# Side-chain chemistry at a minibinder interface with a Lacihabitans protein

A surface built largely from β-strands poses a mixed chemical problem: a binder has to cover small nonpolar side chains and exposed backbone while accommodating the charged and amide groups around them. Here that surface belonged to a carboxypeptidase regulatory-like domain-containing protein from Lacihabitans, and a 91-residue minibinder faced it with two helices. All structures and binding effects described here were computed, and none was measured.

Target sequence: MNTKMKAKLLFVILSFFFLNCEKSDVAALGVIQGKVTVGPLCGTVPAGLDPNRDNPCGLSDADLNAIYGDYKVVVSPTISSDKVTAKEKVLDKSGAFVFEIPTGEYRVQVLKKDGSAIVAASEKNILTKTINLSQNQVVEVSLYVEKTIK

Starting binder sequence: DSKEEEKQLLFEFARFFARFLNKYYKRKPDPDIMAKFNSLLFKFVSEYRNGRISFDDVFDFFEESAKGFSPEEKKLLKKFLREYRRLLKKR

Structure prediction before any mutation:
Amino acid sequence: MNTKMKAKLLFVILSFFFLNCEKSDVAALGVIQGKVTVGPLCGTVPAGLDPNRDNPCGLSDADLNAIYGDYKVVVSPTISSDKVTAKEKVLDKSGAFVFEIPTGEYRVQVLKKDGSAIVAASEKNILTKTINLSQNQVVEVSLYVEKTIK
Amino acid sequence: DSKEEEKQLLFEFARFFARFLNKYYKRKPDPDIMAKFNSLLFKFVSEYRNGRISFDDVFDFFEESAKGFSPEEKKLLKKFLREYRRLLKKR
């Protein structure tokens, strides 16, 4: 076999390999990441605490995890599909989340952890965002739940 | 296109981060570690998108941001950074 025939044979094998890969069910993926903020948590910043720092109310980690843990973030497709299942996470004190999920249009919501809607009326609430997730995209979503400990 | 390269690099990092953390959580569920690492990802993405850091800073950013972590948390971060560095060498 001369060099020209070996190169031709290799090219044919590579072409056949690519044709077989067209049957792959490899999903095009993106990332949805972001943060739910639950606040302000206190009406007045306690004396001696910086109102501009993280946790300006001076709450313990346990208290923050309990407060945030009443909620979950839910990412659900706006169009029902057998191929895409909704994703969710009960929040921790960071409020942060990250989901790797197929491309598509999604509703990103914060709900109570039992799945019920947050019914408190507040103009400050940002409880739902609709986003379009493209292949290899990282979309940032920020949500807000107004809550004051009385 | 450098904008497309930046988008791809951010996606690859965020995907690697999410997969690494999910794998750890399945073996050892630890909400405090999940909170700290997810907060680190959110902060990194924010600083990167606002132009305050670049991917040249990724290792320094994570090491500096984790100075207050416990020994166990620092060990997990070192594992993450080592695996990410290995991924970069394969590019």

Each design made one substitution in the current lead, the best binder up to that point, and was compared with it.

## Helix 2 and the target's polar edge

Asparagine in place of Asp32 greatly enhanced predicted affinity. The aspartate, early in binder helix 2, had no stable partner, whereas the neutral amide hydrogen-bonded to target Asn65. Binder Ala35 also settled against target Lys93, and binder Asn38 gained a hydrogen bond to target Asp92. Removing a negative charge near target Asp61 may have helped as well. This design became the current lead.

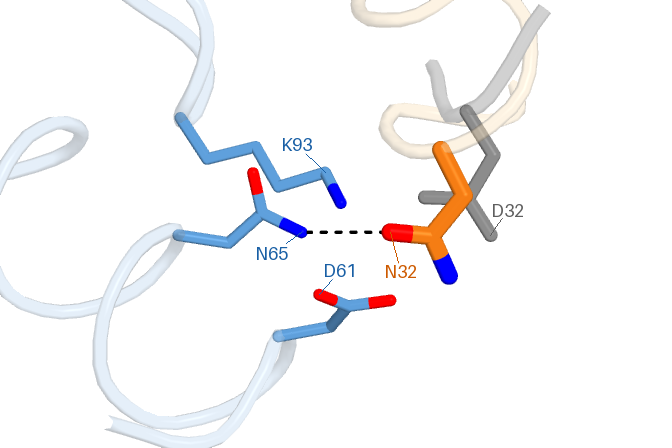
Asparagine (orange) in place of Asp32 (gray), with target Asp61, Asn65 and Lys93 in blue. In every panel, a dashed line is a polar contact in that particular model; the text counts only contacts that most of the models share.

In the modelled complex, the variant with tyrosine in place of Asn38 bound far less favorably than the current lead. Asn38 had rested on target Ala96 while bonding to Asp92, and with tyrosine the binder could not be placed reliably. The large ring probably could not preserve that short polar link.

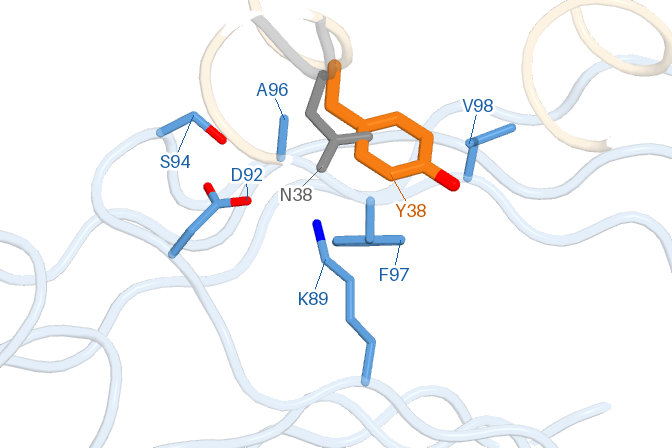
Tyrosine in place of Asn38, overlaid on the earlier pose, with target Asp92, Ala96 and Val98.

## Both helices over the strands

For the binder carrying arginine in place of Phe11, predicted association was strongly disfavored relative to the current lead. This helix 1 ring had covered target Leu29, Gly30, Val31 and Asn136, and the variant had no dependable binding geometry. A charged group was presumably a poor match for that largely nonpolar patch.

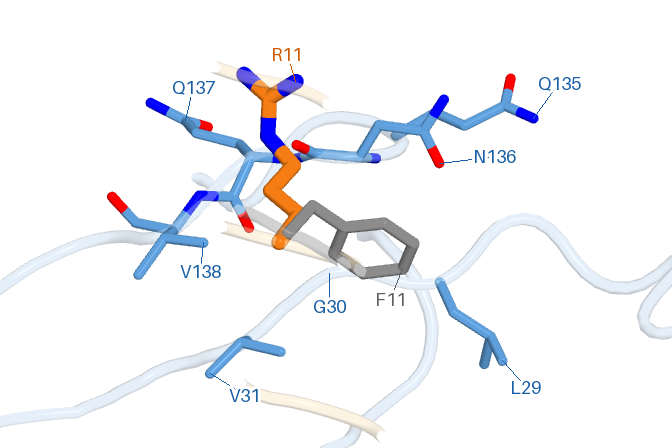
Arginine in place of Phe11, overlaid on the earlier pose, with target Leu29, Gly30, Val31 and Asn136.

Glutamate in place of Phe42 sharply weakened computed binding. The helix 2 phenylalanine had lain against target Gly34 and Lys35, while the variant's position was uncertain. Glycine leaves backbone open to a flat ring, and possible attraction to the lysine apparently could not replace that packing.

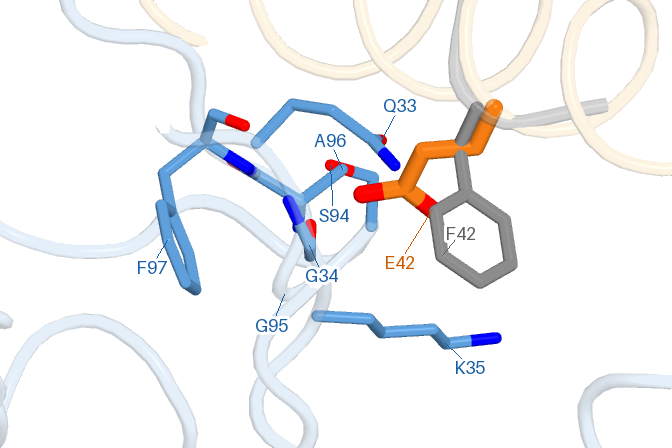
Glutamate in place of Phe42, overlaid on the earlier pose, with target Gln33, Gly34 and Lys35.

For the variant with alanine in place of Phe11, predicted affinity declined steeply. No trustworthy complex emerged, and a methyl group could hardly span target Leu29, Gly30 and Val31. Together with the arginine result, this suggested that the position needed both bulk and nonpolar character.

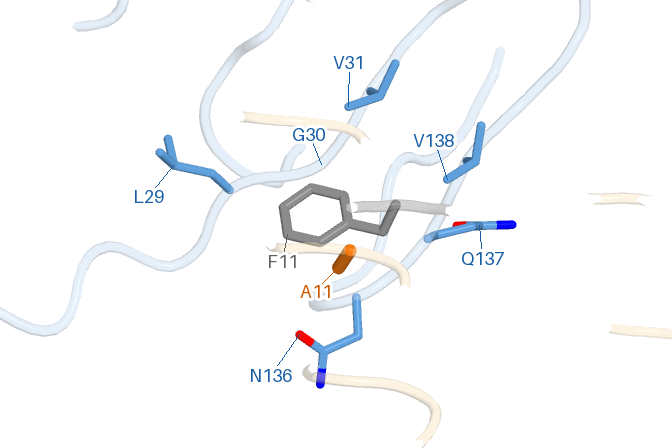
Alanine in place of Phe11, with target Leu29, Gly30, Val31 and Asn136.

The substitution of lysine in place of Arg15 greatly reduced predicted affinity. Arg15, in helix 1, had leaned against target Glu100, but the lysine variant found no well-defined placement. Since both residues are positive, arginine's reach or flat guanidinium group may have mattered more than charge alone.

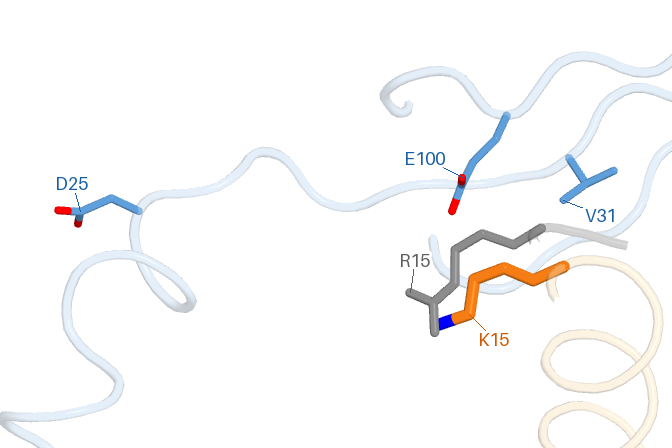
Lysine in place of Arg15, with target Asp25, Val31 and Glu100.

## Along helix 2

In the computed complex, the variant with isoleucine in place of Pro31 bound more favorably than the current lead. Proline had only grazed target Asp92, whereas isoleucine fitted against both Asp92 and Asn65. The branched side chain likely filled space between them, since even polar residues offer surface for packing. Ile31 joined Asn32 in the current lead.

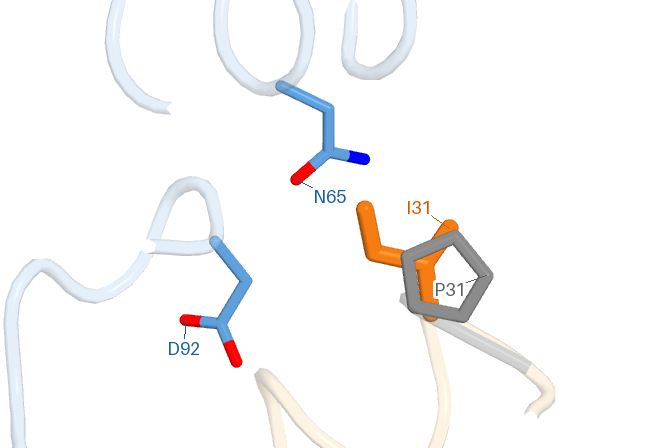
Isoleucine in place of Pro31, with target Asn65 and Asp92.

With tyrosine in place of Asn38 in this new background, predicted association was strongly disfavored. Asn38 had still been bonded to target Asp92 and in contact with Ala96, and replacing it again left the complex unresolved.

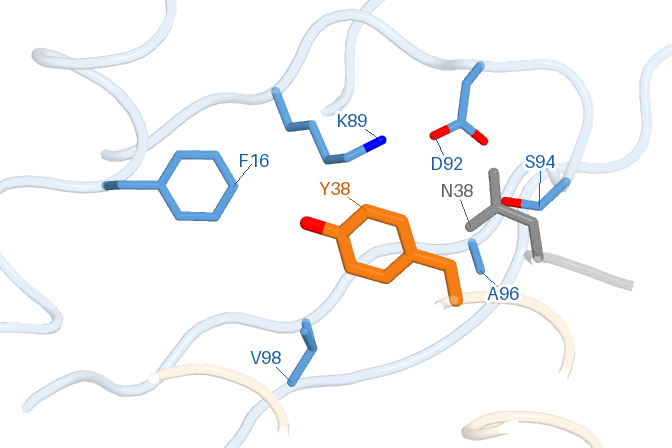
Tyrosine in place of Asn38, with target Lys89, Asp92 and Ala96.

Histidine in place of Arg49 greatly weakened modelled binding. Arginine had touched target Val138, hydrogen-bonded to its backbone and formed a salt bridge with Glu140. The variant docked differently, with histidine bonding to the backbone of target Ala121 and lying against Glu123. Those contacts belonged to another, less favorable arrangement, and Arg49 stayed.

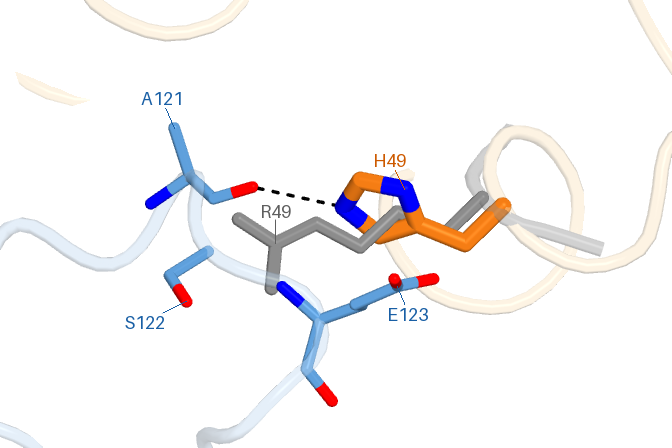
Histidine in place of Arg49, with the old binder overlaid on the new pose beside target Ala121, Ser122 and Glu123.

For the variant with tyrosine in place of Leu41, predicted affinity improved markedly. Leucine had contacted only target Val98. Tyrosine kept that contact and both packed against and hydrogen-bonded to target Gln33, so its ring and hydroxyl appeared to suit this boundary between nonpolar and polar surface.

Elsewhere, binder Phe17, Tyr25 and Phe42 gained contacts with target Val98, Lys89 and Gln33, respectively. Binder Val45 lost touch with target Gln33, and binder Asn38 lost its hydrogen bond to target Asp92. Tyr41 was carried forward with Ile31 and Asn32.

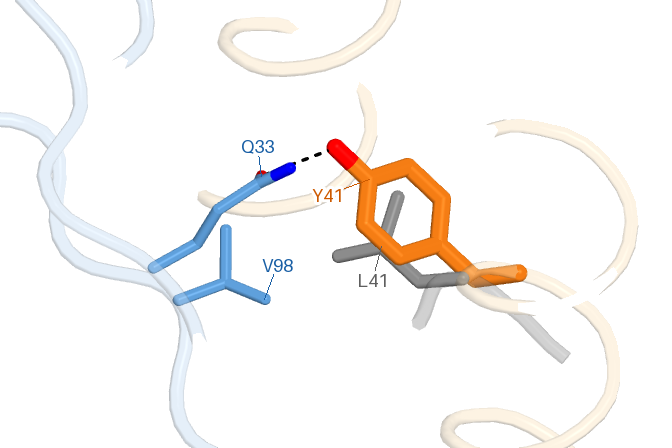
Tyrosine in place of Leu41, with target Gln33 and Val98.

Aspartate in place of Ser39 was roughly neutral for predicted affinity. Serine had just brushed target Ser94, while aspartate made a salt bridge with target Lys35. The cost of drawing water away from two charges may have cancelled their attraction, and the substitution was not kept.

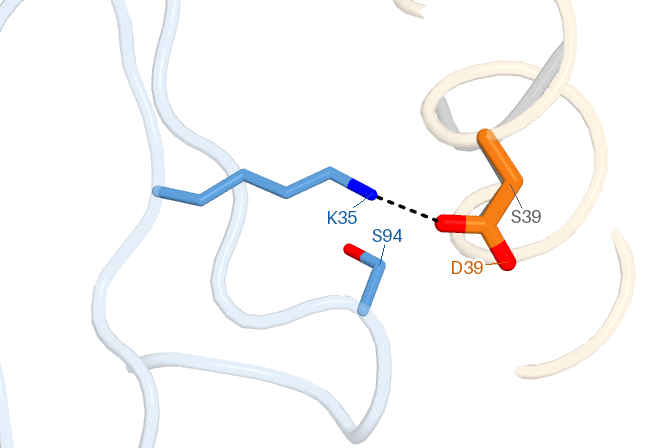
Aspartate in place of Ser39, with target Lys35 and Ser94.

Modelled alongside Tyr41, the variant with tyrosine in place of Asn38 bound about as favorably as the current lead. Asparagine had by now contacted only target Ala96. Tyrosine added target Lys89, Phe97 and Val98, although binder Tyr25 lost its contact with Lys89. With the bond to target Asp92 already gone, this previously costly substitution perhaps had less to disrupt. It brought no clear gain, so Asn38 remained.

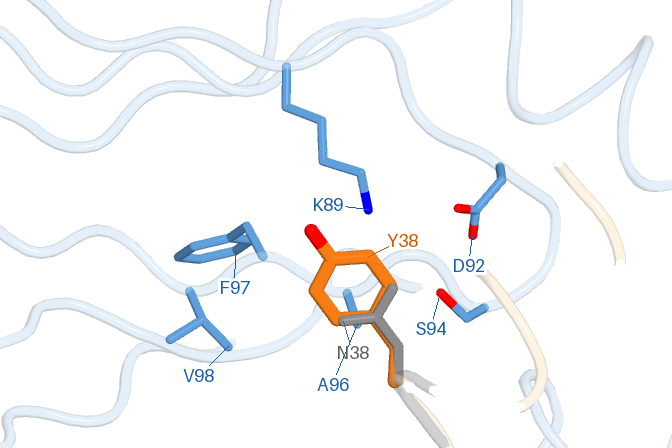
Tyrosine in place of Asn38, with target Lys89, Ala96, Phe97 and Val98.

## The target strand bearing Val138 and Glu140

For the binder carrying asparagine in place of Arg49, computed association was on par with the current lead. Arginine's bond to the target Val138 backbone and its salt bridge with Glu140 gave way to a glancing contact with Glu140. Those interactions therefore seemed dispensable in this background, though the current lead was unchanged.

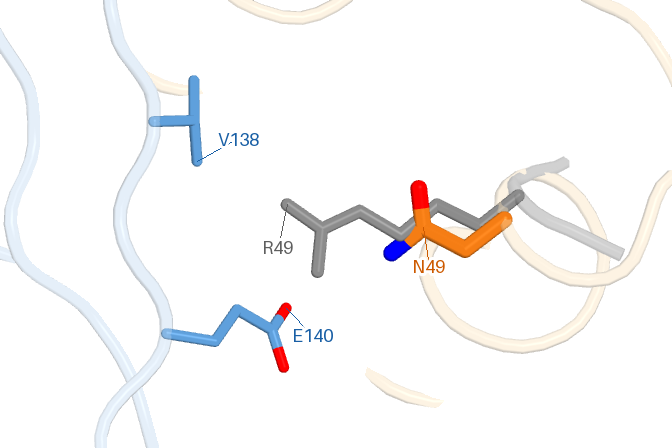
Asparagine in place of Arg49, with target Val138 and Glu140.

Phenylalanine in place of Arg49 severely weakened predicted binding, leaving no credible docked arrangement. Losing the bonds to target Val138 and Glu140 could not alone explain this, because asparagine had lost them too. Taken with histidine, the result suggested that rigid rings suited this position poorly.

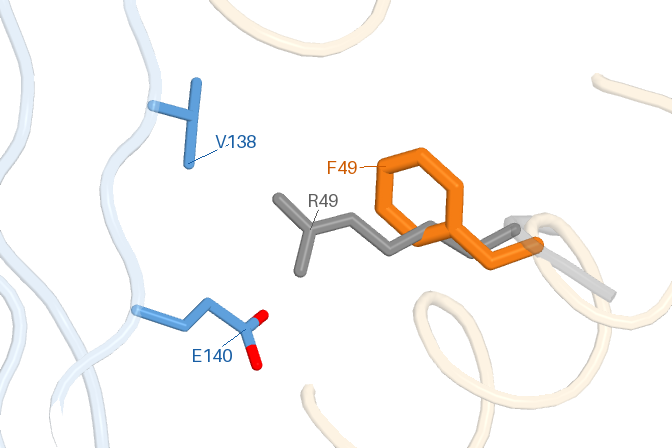
Phenylalanine in place of Arg49, overlaid on the earlier pose, with target Val138 and Glu140.

## Along helix 1

For the variant with tyrosine in place of Lys7, predicted affinity declined. Lysine had scarcely reached target Asn136, and tyrosine found no lasting partner. Farther along the helix, binder Tyr25 lost contact with target Lys89, but the local contacts did not explain the decline.

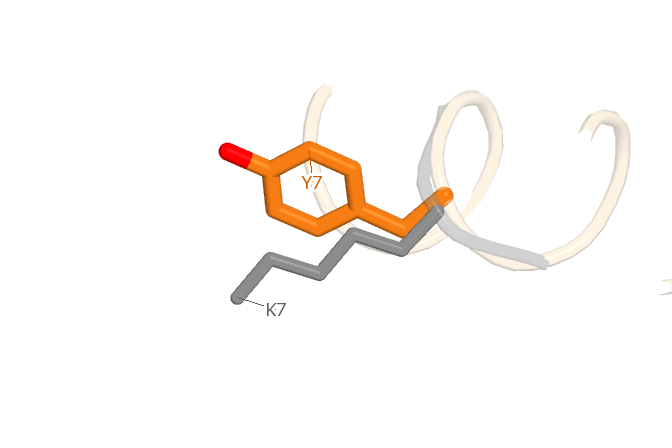
Tyrosine in place of Lys7, with no target residue near enough to be drawn.

The substitution of tyrosine in place of Phe17 was essentially neutral for computed affinity. Either ring rested on target Val98, and the added hydroxyl gained no target partner, so Phe17 was retained.

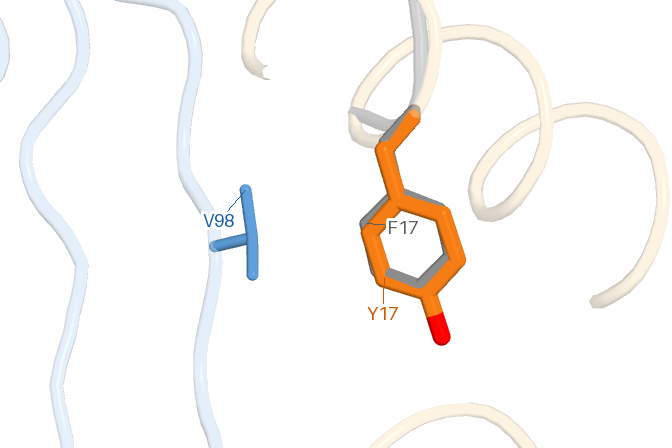
Tyrosine in place of Phe17, with target Val98.

## The interface as a whole

The best design combined isoleucine in place of Pro31, asparagine in place of Asp32 and tyrosine in place of Leu41. It was predicted to bind far more favorably than the starting binder, with a confidently modelled interface.

Final binder sequence: DSKEEEKQLLFEFARFFARFLNKYYKRKPDINIMAKFNSLYFKFVSEYRNGRISFDDVFDFFEESAKGFSPEEKKLLKKFLREYRRLLKKR

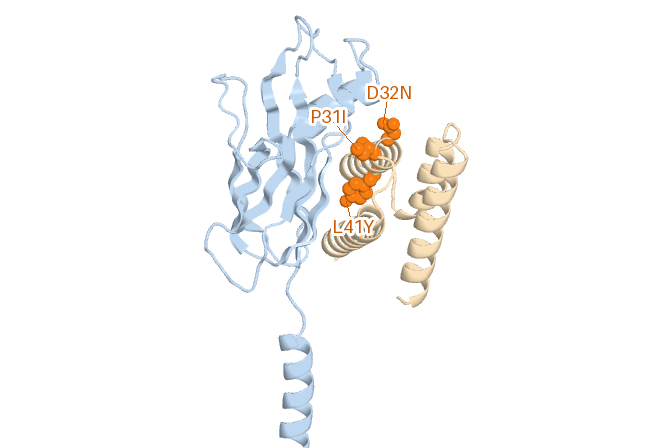
The final complex, with the target pale blue, the binder pale orange and binder Ile31, Asn32 and Tyr41 as orange spheres.

The predictions favored aromatic side chains over the target's strands: binder Phe11 on the patch from Leu29 to Val31, binder Phe42 over Gly34 and Lys35, and binder Tyr41 bridging Val98 and Gln33. Toward the edges, they favored arginine at binder position 15 beside target Glu100, and a branched nonpolar residue at 31 with a neutral amide at 32 beside target Asn65.

They disfavored charge or a small side chain at binder position 11, negative charge at 32 or 42, lysine at 15, tyrosine at 7 and rings at 49, where arginine or asparagine served comparably. Asparagine was the safer choice at 38, with tyrosine tolerated only once Tyr41 was present. Adding a salt bridge at 39 or removing one with asparagine at 49 changed little. The predicted gains came with added packing and hydrogen bonds to the target's amide side chains.